# Design review: a nanobody against a Vagococcus carniphilus GNAT family N-acetyltransferase

Target sequence, possibly a single domain of the enzyme: MITTLPIEEKNNFHLVVIVEGEVVGTLMLSRTNQTTMRIEQVAISKKVQGQGLGVTLIEYAEEFSSELGFQYIFLTGRESAWSFYEKLGYQGNDVVEMNGTIRIKEFNKIIRVKEMETNG

Starting nanobody (VHH): QVQLQESGGGLVQAGGSLRLSCAASGTSQRPDRAGWYRQAPGKERELVASIFREDRINYADSVKGRFTISRDNAKNTVYLQMNSLKPEDTAVYYCAVFIGASRGLFILELYWGQGTQVTVSS

Structure prediction before any mutation:
Amino acid sequence: MITTLPIEEKNNFHLVVIVEGEVVGTLMLSRTNQTTMRIEQVAISKKVQGQGLGVTLIEYAEEFSSELGFQYIFLTGRESAWSFYEKLGYQGNDVVEMNGTIRIKEFNKIIRVKEMETNG
Amino acid sequence: QVQLQESGGGLVQAGGSLRLSCAASGTSQRPDRAGWYRQAPGKERELVASIFREDRINYADSVKGRFTISRDNAKNTVYLQMNSLKPEDTAVYYCAVFIGASRGLFILELYWGQGTQVTVSS
């Protein structure tokens, strides 16, 4: 399905990372509003974890969102990924929730600060 | 058939400078994102500097003011100028690029260089 909307008007962006012809990572960006993007459905192949692939994918998502003018990213992190997001500069809130037997938290990051002197 | 060739690493005394290069071959496409990463023994690979699309540049806090990322689109080459080097900058430095096409689904091909050793002695 092909949308005719300009990229600035899209609500969802699906990112797929390929290494040597193989899909090794995915995520979706969903627009919450004009300033806030949400990262969803993050999946990184276990065979390539530890090689910086997850970091690189999240950084791409942040830079892409910043180029479109977004200021904030939110995401829900499973407990096994809390340290990963914290190392990337995400702030977890104080509320721990359950998704089945898995503990989850909301995380946020300021990815763009509007200032007259430093626009990139 | 895309290949990244890194060069410019080596041994240097603290306070010295090095310039790393990463030349992309096997493609005429400009990388959507190019970056330098580093990995010291026993540590995870970390971002050093990146250029996203036209001119969005980001630096790790530990290198701001000392390192400068740049690129030459005609040579399809990304550079990292490293000044005022410190022993803690010792690591293998990797170039990474995303090359992608937009078709309603963003398909990004990630390529890593082989790494180049930078060693800063006191």

Residues are numbered sequentially along each chain, without an antibody numbering scheme. All structures and binding effects here were computed, and experiments would be needed to confirm them.

The site combined an exposed strand, target Phe13 to Val19, with a helical face carrying hydrophobic Tyr60 and Phe64 and acidic Glu59, Glu63 and Glu67. The nanobody's CDR3 paired with the strand through backbone hydrogen bonds, while CDR1, CDR2 and framework residues covered the helix. Each mutant was built on the current lead, initially the starting nanobody, and compared with it.

## G104S+L105P+F106P+E109R

Predicted affinity decreased with G104S+L105P+F106P+E109R, all in CDR3. Binder Phe106 had contacted target Ile7, Phe13, Leu15 and Phe64 and formed backbone hydrogen bonds with His14 and Val16. Pro106 kept only the Leu15 and Phe64 contacts. Proline lacks an amide hydrogen, so broken strand pairing probably outweighed the added contacts of Pro105 with target Phe13 and Arg109 with target Ile18. Ser104 stayed peripheral.

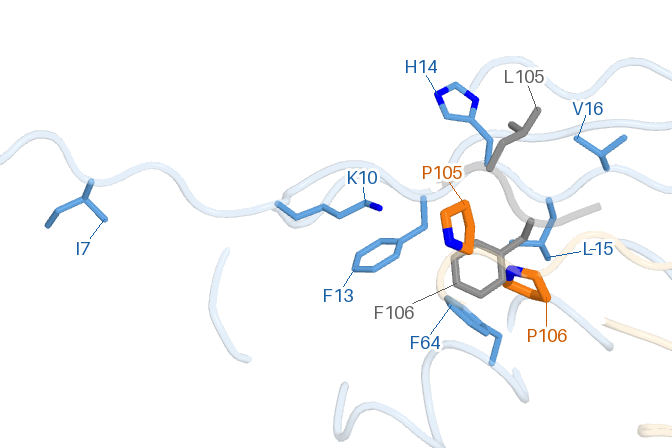
F106P and L105P near target Phe13, His14, Leu15 and Phe64, with old side chains gray, new ones orange and target residues blue. Each close-up shows one of several predicted models, with close polar atoms joined by dashes; the description keeps to bonds found in a majority of the models.

## R56D+L108F

R56D+L108F was predicted to diminish binding sharply, and the mutant could not be placed reliably. In CDR2, Arg56 had rested against target Ser66 and Glu67, where aspartate could be repelled. In CDR3, Leu108 had fitted against target Leu15 and Tyr60, where a ring might be too bulky. Either change could have been responsible.

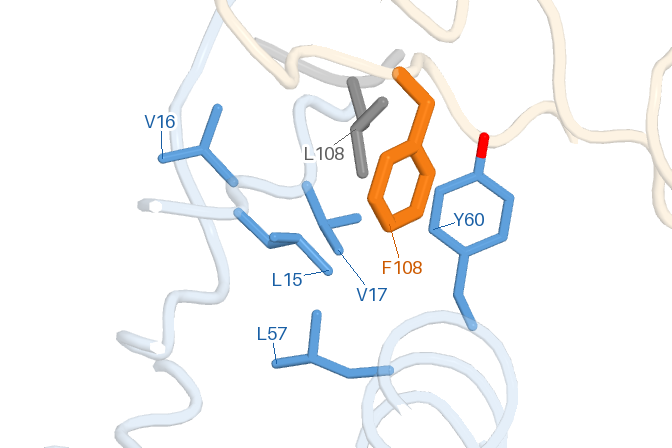
L108F beside target Leu15, Val17 and Tyr60.

## F52Y+N58D+G104L+L108F

With F52Y+N58D+G104L+L108F, the modelled interaction got much weaker and its geometry was uncertain. In CDR2, Phe52 had covered target Tyr60, Glu63, Phe64 and Glu67, and Asn58 had grazed Glu63, an unfavorable neighbor for aspartate. Gly104 had only skimmed target Lys10. The recurrence of L108F cast suspicion on it without isolating it.

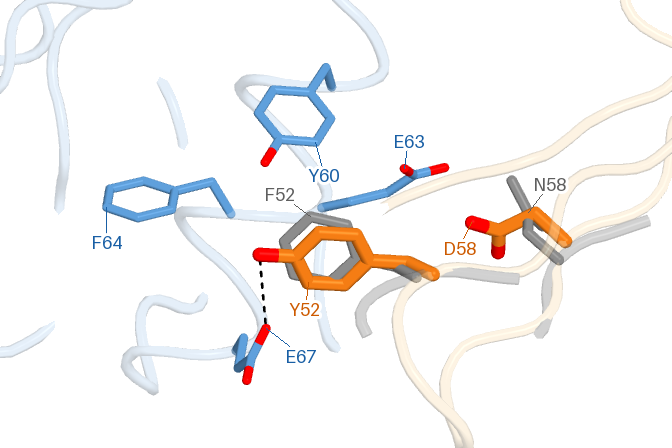
F52Y and N58D near target Tyr60, Glu63, Phe64 and Glu67.

## L105I+I107W

The CDR3 pair L105I+I107W was predicted to destabilize the complex. Ile105 preserved the contact with target His14, but Trp107 lay against target Val16, whereas Ile107 had met Ile18. Binder Phe52 also lost target Phe64, and binder Tyr37 its hydrogen bond to Glu59, suggesting that the large indole disturbed the fit on the helix.

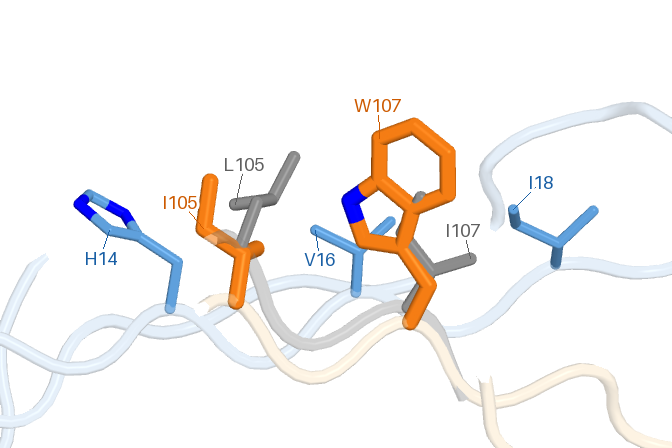
L105I and I107W with target His14, Val16 and Ile18.

## R53E+F98I+L108Y+L110F

Predicted affinity fell steeply for R53E+F98I+L108Y+L110F, which had no dependable binding mode. CDR2 Arg53 had formed a salt bridge with target Glu67, which glutamate could not replace. The other changes reshaped CDR3's hydrophobic core, where Phe98 and Leu110 had touched target Val17, and Leu108 target Tyr60. Charge repulsion and poor fit were both plausible.

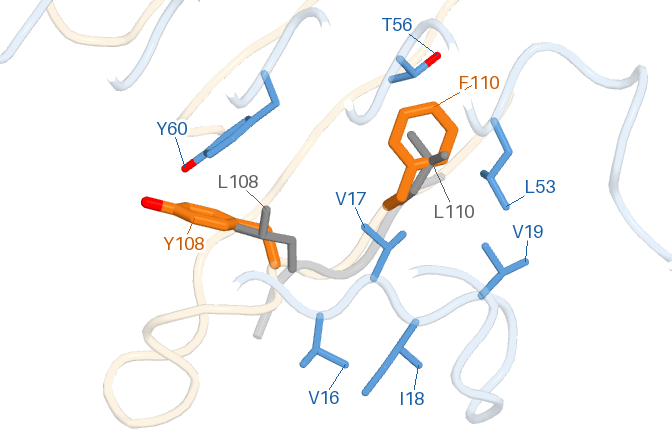
L108Y and L110F, laid onto the earlier design's pose, near target Val17, Ile18, Val19 and Tyr60.

## I107P

I107P alone made the modelled interaction far weaker, leaving no trustworthy arrangement. Binder Ile107 had contacted target Ile18 from between two strand-paired residues, Phe106 and Leu108. Proline's constrained backbone probably distorted this CDR3 segment.

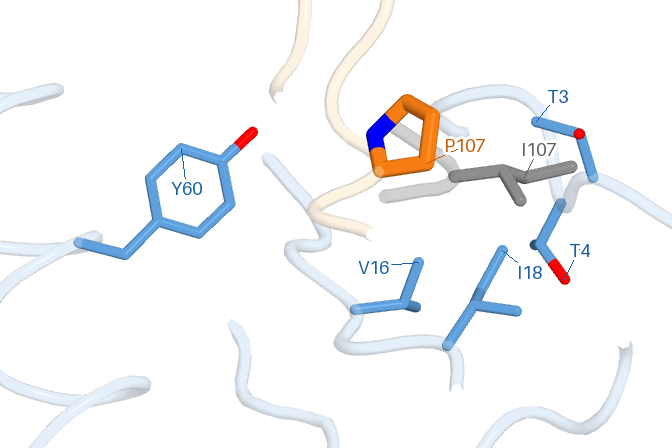
I107P near target Val16 and Ile18.

## F98H

F98H, in CDR3, was predicted to diminish binding. Phe98 had bridged strand and helix through target Val17, Thr56 and Tyr60, but histidine retained only Thr56. Hydrogen bonds from binder Tyr37 and Ser50 to the target's glutamates also disappeared. A smaller, more polar ring apparently filled this hydrophobic space poorly.

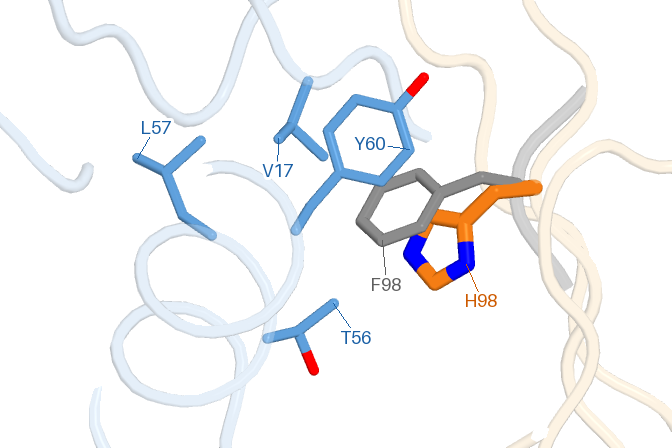
F98H among target Val17, Thr56, Leu57 and Tyr60.

## R33G+S50Y+R56G+L105M

R33G+S50Y+R56G+L105M lowered predicted affinity. The binder shifted, and glycine at CDR1 position 33 gave up salt bridges to target Glu59 and Glu63, while Gly56 retained little contact. CDR2 Tyr50 traded serine's hydrogen bond to target Glu63 for one to the Glu59 backbone, and Met105 additionally reached target Val16. These contacts seemingly could not offset removing two arginines from an acidic surface.

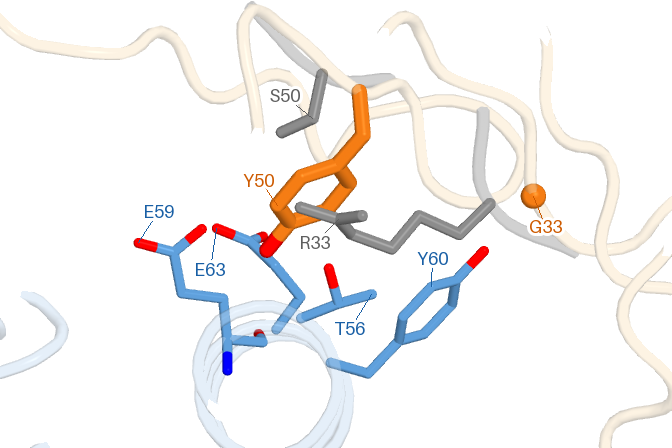
R33G and S50Y facing target Glu59, Tyr60 and Glu63.

## R56L

R56L was predicted to boost binding, and this mutant became the current lead. Where arginine had rested on target Ser66 and Glu67 without a salt bridge, leucine lay against Glu63. Binder Asn58 gained a hydrogen bond to target Glu63, and binder Leu110 reached target Val19. The shorter side chain may have let this pose settle more closely.

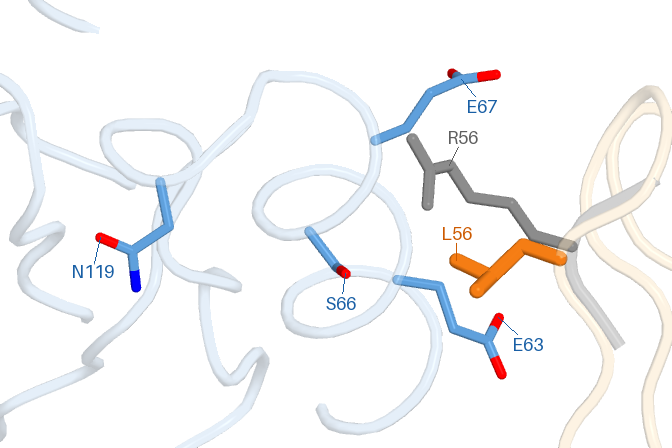
R56L beside target Glu63, Ser66 and Glu67.

## R33P+F98L

R33P+F98L was predicted to destabilize the complex severely, and no credible pose emerged. Proline removed binder Arg33's salt bridges to target Glu59 and Glu63, while leucine replaced the ring that had spanned target Val17, Thr56 and Tyr60. Their separate costs were unresolved.

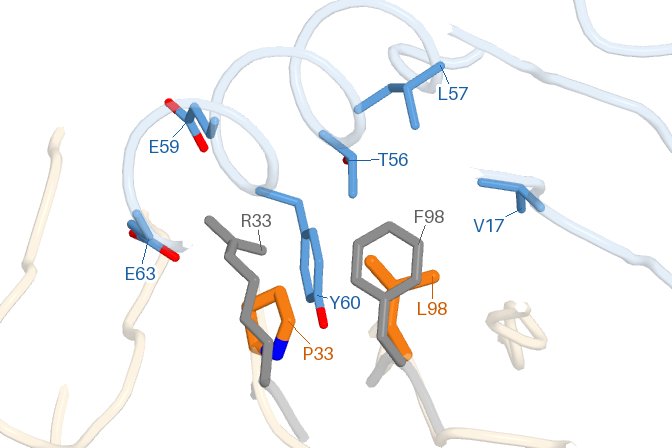
R33P and F98L with target Val17, Thr56, Glu59, Tyr60 and Glu63.

## D55G+L105S

Predicted affinity increased with D55G+L105S, which was carried forward as the current lead. CDR2 Asp55 had lacked a stable partner, whereas Gly55 formed a backbone hydrogen bond with Glu117 near the target's C terminus. Ser105, like the leucine, only brushed target His14. Added flexibility or reduced negative charge may have helped, though neither change was tested alone.

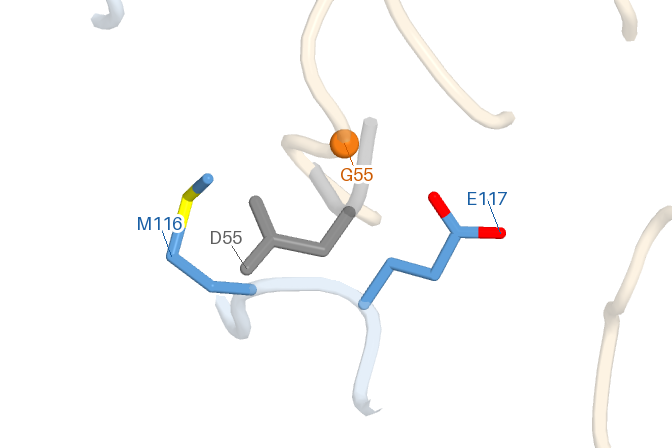
D55G next to target Met116 and Glu117.

## L56R

The reversion L56R made the modelled interaction much weaker. Binder Leu56 had by now contacted target Glu63, Glu67, Lys114 and Met116. Arginine gave up most of this for a salt bridge to Glu67 and a hydrogen bond to Ser66. Binder Glu54 also came close to the like-charged target Glu67, and binder Asp32 and Tyr37 lost hydrogen bonds. The salt bridge apparently could not repay these costs.

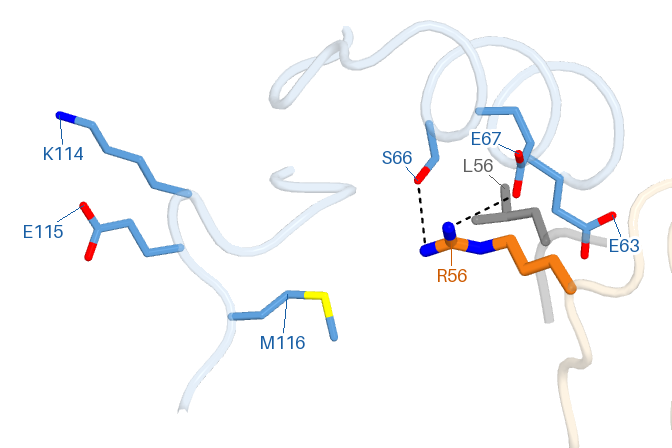
L56R near target Glu63, Ser66, Glu67, Lys114 and Met116.

## E54S+L56R+F106L+E109D

E54S+L56R+F106L+E109D was predicted to stabilize the complex and became the current lead. The binder shifted, and Arg56 now formed a salt bridge with target Glu63. CDR2 Ser54 hydrogen-bonded to the same residue, whereas Glu54 had only grazed target Glu67 and Met116. Leu106 kept phenylalanine's contacts and added target His14, while Asp109 largely withdrew from target Ile18.

Because L56R alone had been costly, the accompanying changes mattered. Removing the neighboring acid at binder position 54 was a plausible explanation, but no mutant isolated it.

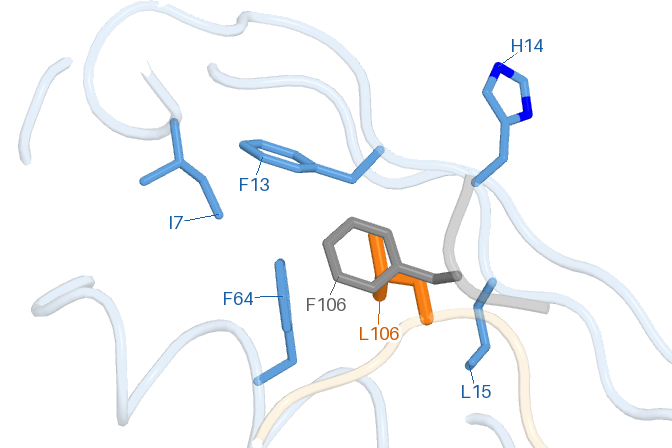
F106L against target Phe13, His14, Leu15 and Phe64.

## F52Y+L108V

F52Y+L108V left predicted affinity essentially unchanged and was not adopted. Tyr52 kept the ring contacts with target Glu59, Tyr60 and Glu63 and added hydrogen bonds to Glu59 and the Tyr60 backbone. Val108 preserved strand pairing but exchanged target Leu15 and Tyr60 for Val17. The changes may have been individually neutral or offset each other.

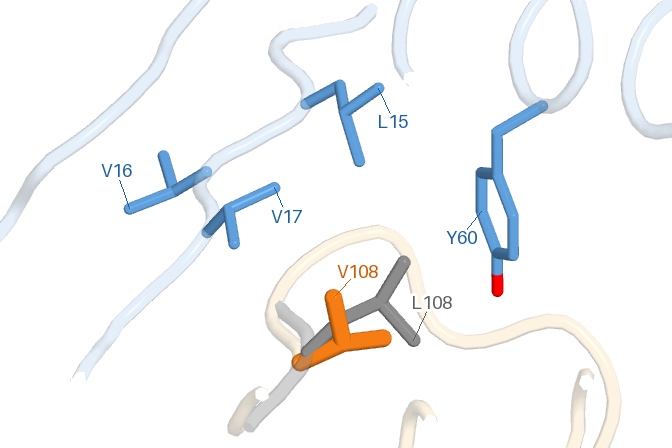
L108V with target Leu15, Val16, Val17 and Tyr60.

## D32F+F52H

D32F+F52H caused a large decrease in predicted affinity. CDR1 Asp32 had scarcely reached target Tyr60, but Phe32 spread over Thr56, Glu59, Tyr60 and Glu63, much of it previously covered by binder Phe52. His52 made only glancing contacts, the binder moved, and its Arg33 lost target Tyr60. The new ring probably displaced useful contacts.

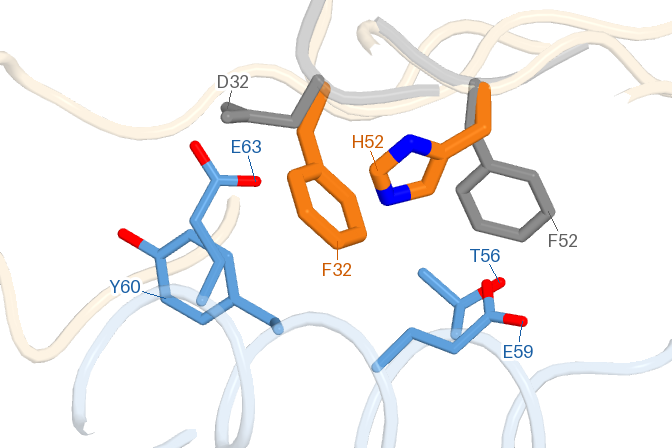
D32F and F52H, with the old binder laid onto the new pose, near target Thr56, Glu59, Tyr60 and Glu63.

## D32E+R33S+L108K+L110R

D32E+R33S+L108K+L110R was predicted to diminish binding greatly, with the binder's placement left unclear. CDR1 lost the Arg33 salt bridge to target Glu59 and kept an acid at position 32. In CDR3, charged side chains replaced leucines that had covered target Leu15, Val17, Val19 and Tyr60, where burying charge was probably costly.

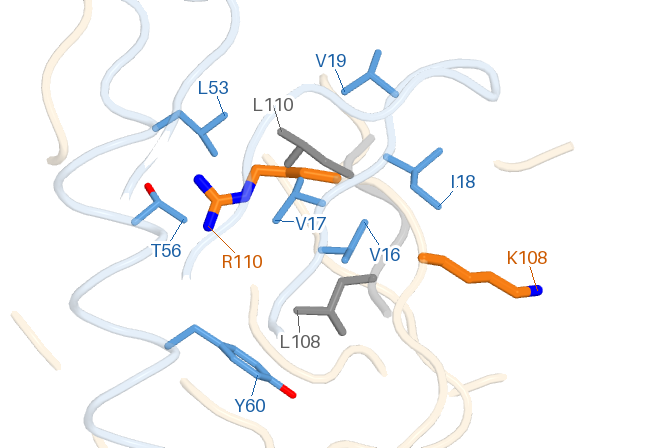
L108K and L110R, laid onto the earlier design's pose, near target Val17, Ile18, Val19 and Tyr60.

## The final design

The best design overall carried E54S+D55G+L105S+F106L+E109D, with position 56 back to arginine. Its predicted binding was far stronger than the starting nanobody's, and its interface was modelled with confidence.

Final sequence: QVQLQESGGGLVQAGGSLRLSCAASGTSQRPDRAGWYRQAPGKERELVASIFRSGRINYADSVKGRFTISRDNAKNTVYLQMNSLKPEDTAVYYCAVFIGASRGSLILDLYWGQGTQVTVSS

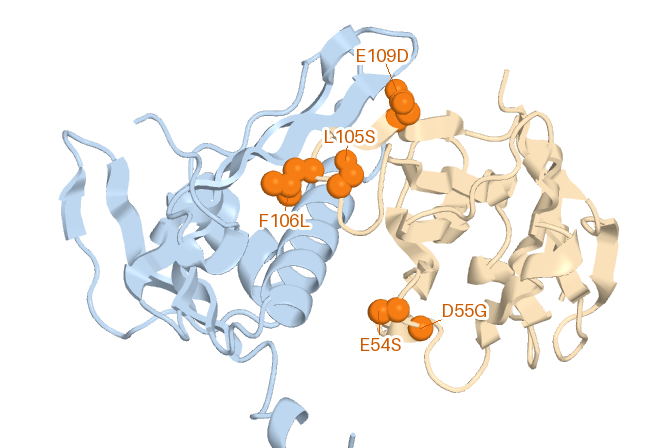
The whole final complex, with the target pale blue, the binder pale orange and side chains differing from the start as orange spheres.

## What the predictions favor

On the strand, the predictions favor an extended CDR3 whose positions 106, 108 and 110 pair with the backbone of target Val16 and Ile18. Leucines suited all three, covering target Phe13, Leu15, Val17, Val19, Tyr60 and Phe64. Phenylalanine at binder position 98 linked strand and helix, with a second aromatic ring at 52 over target Tyr60.

On the helix, they favor cations and hydrogen-bond donors: binder Arg33, Ser50 and Asn58 for target Glu59, Ser54 and Arg56 for target Glu63, and framework Tyr37 for target Thr56. Position 56 depended on context, with leucine preferred while binder Glu54 was present.

They argue against proline in the paired segment and histidine at binder position 98. Less certainly, since these changes came in combinations, they disfavor aromatic or charged residues at 108 and 110, removal of Arg33, and added acids in CDR2.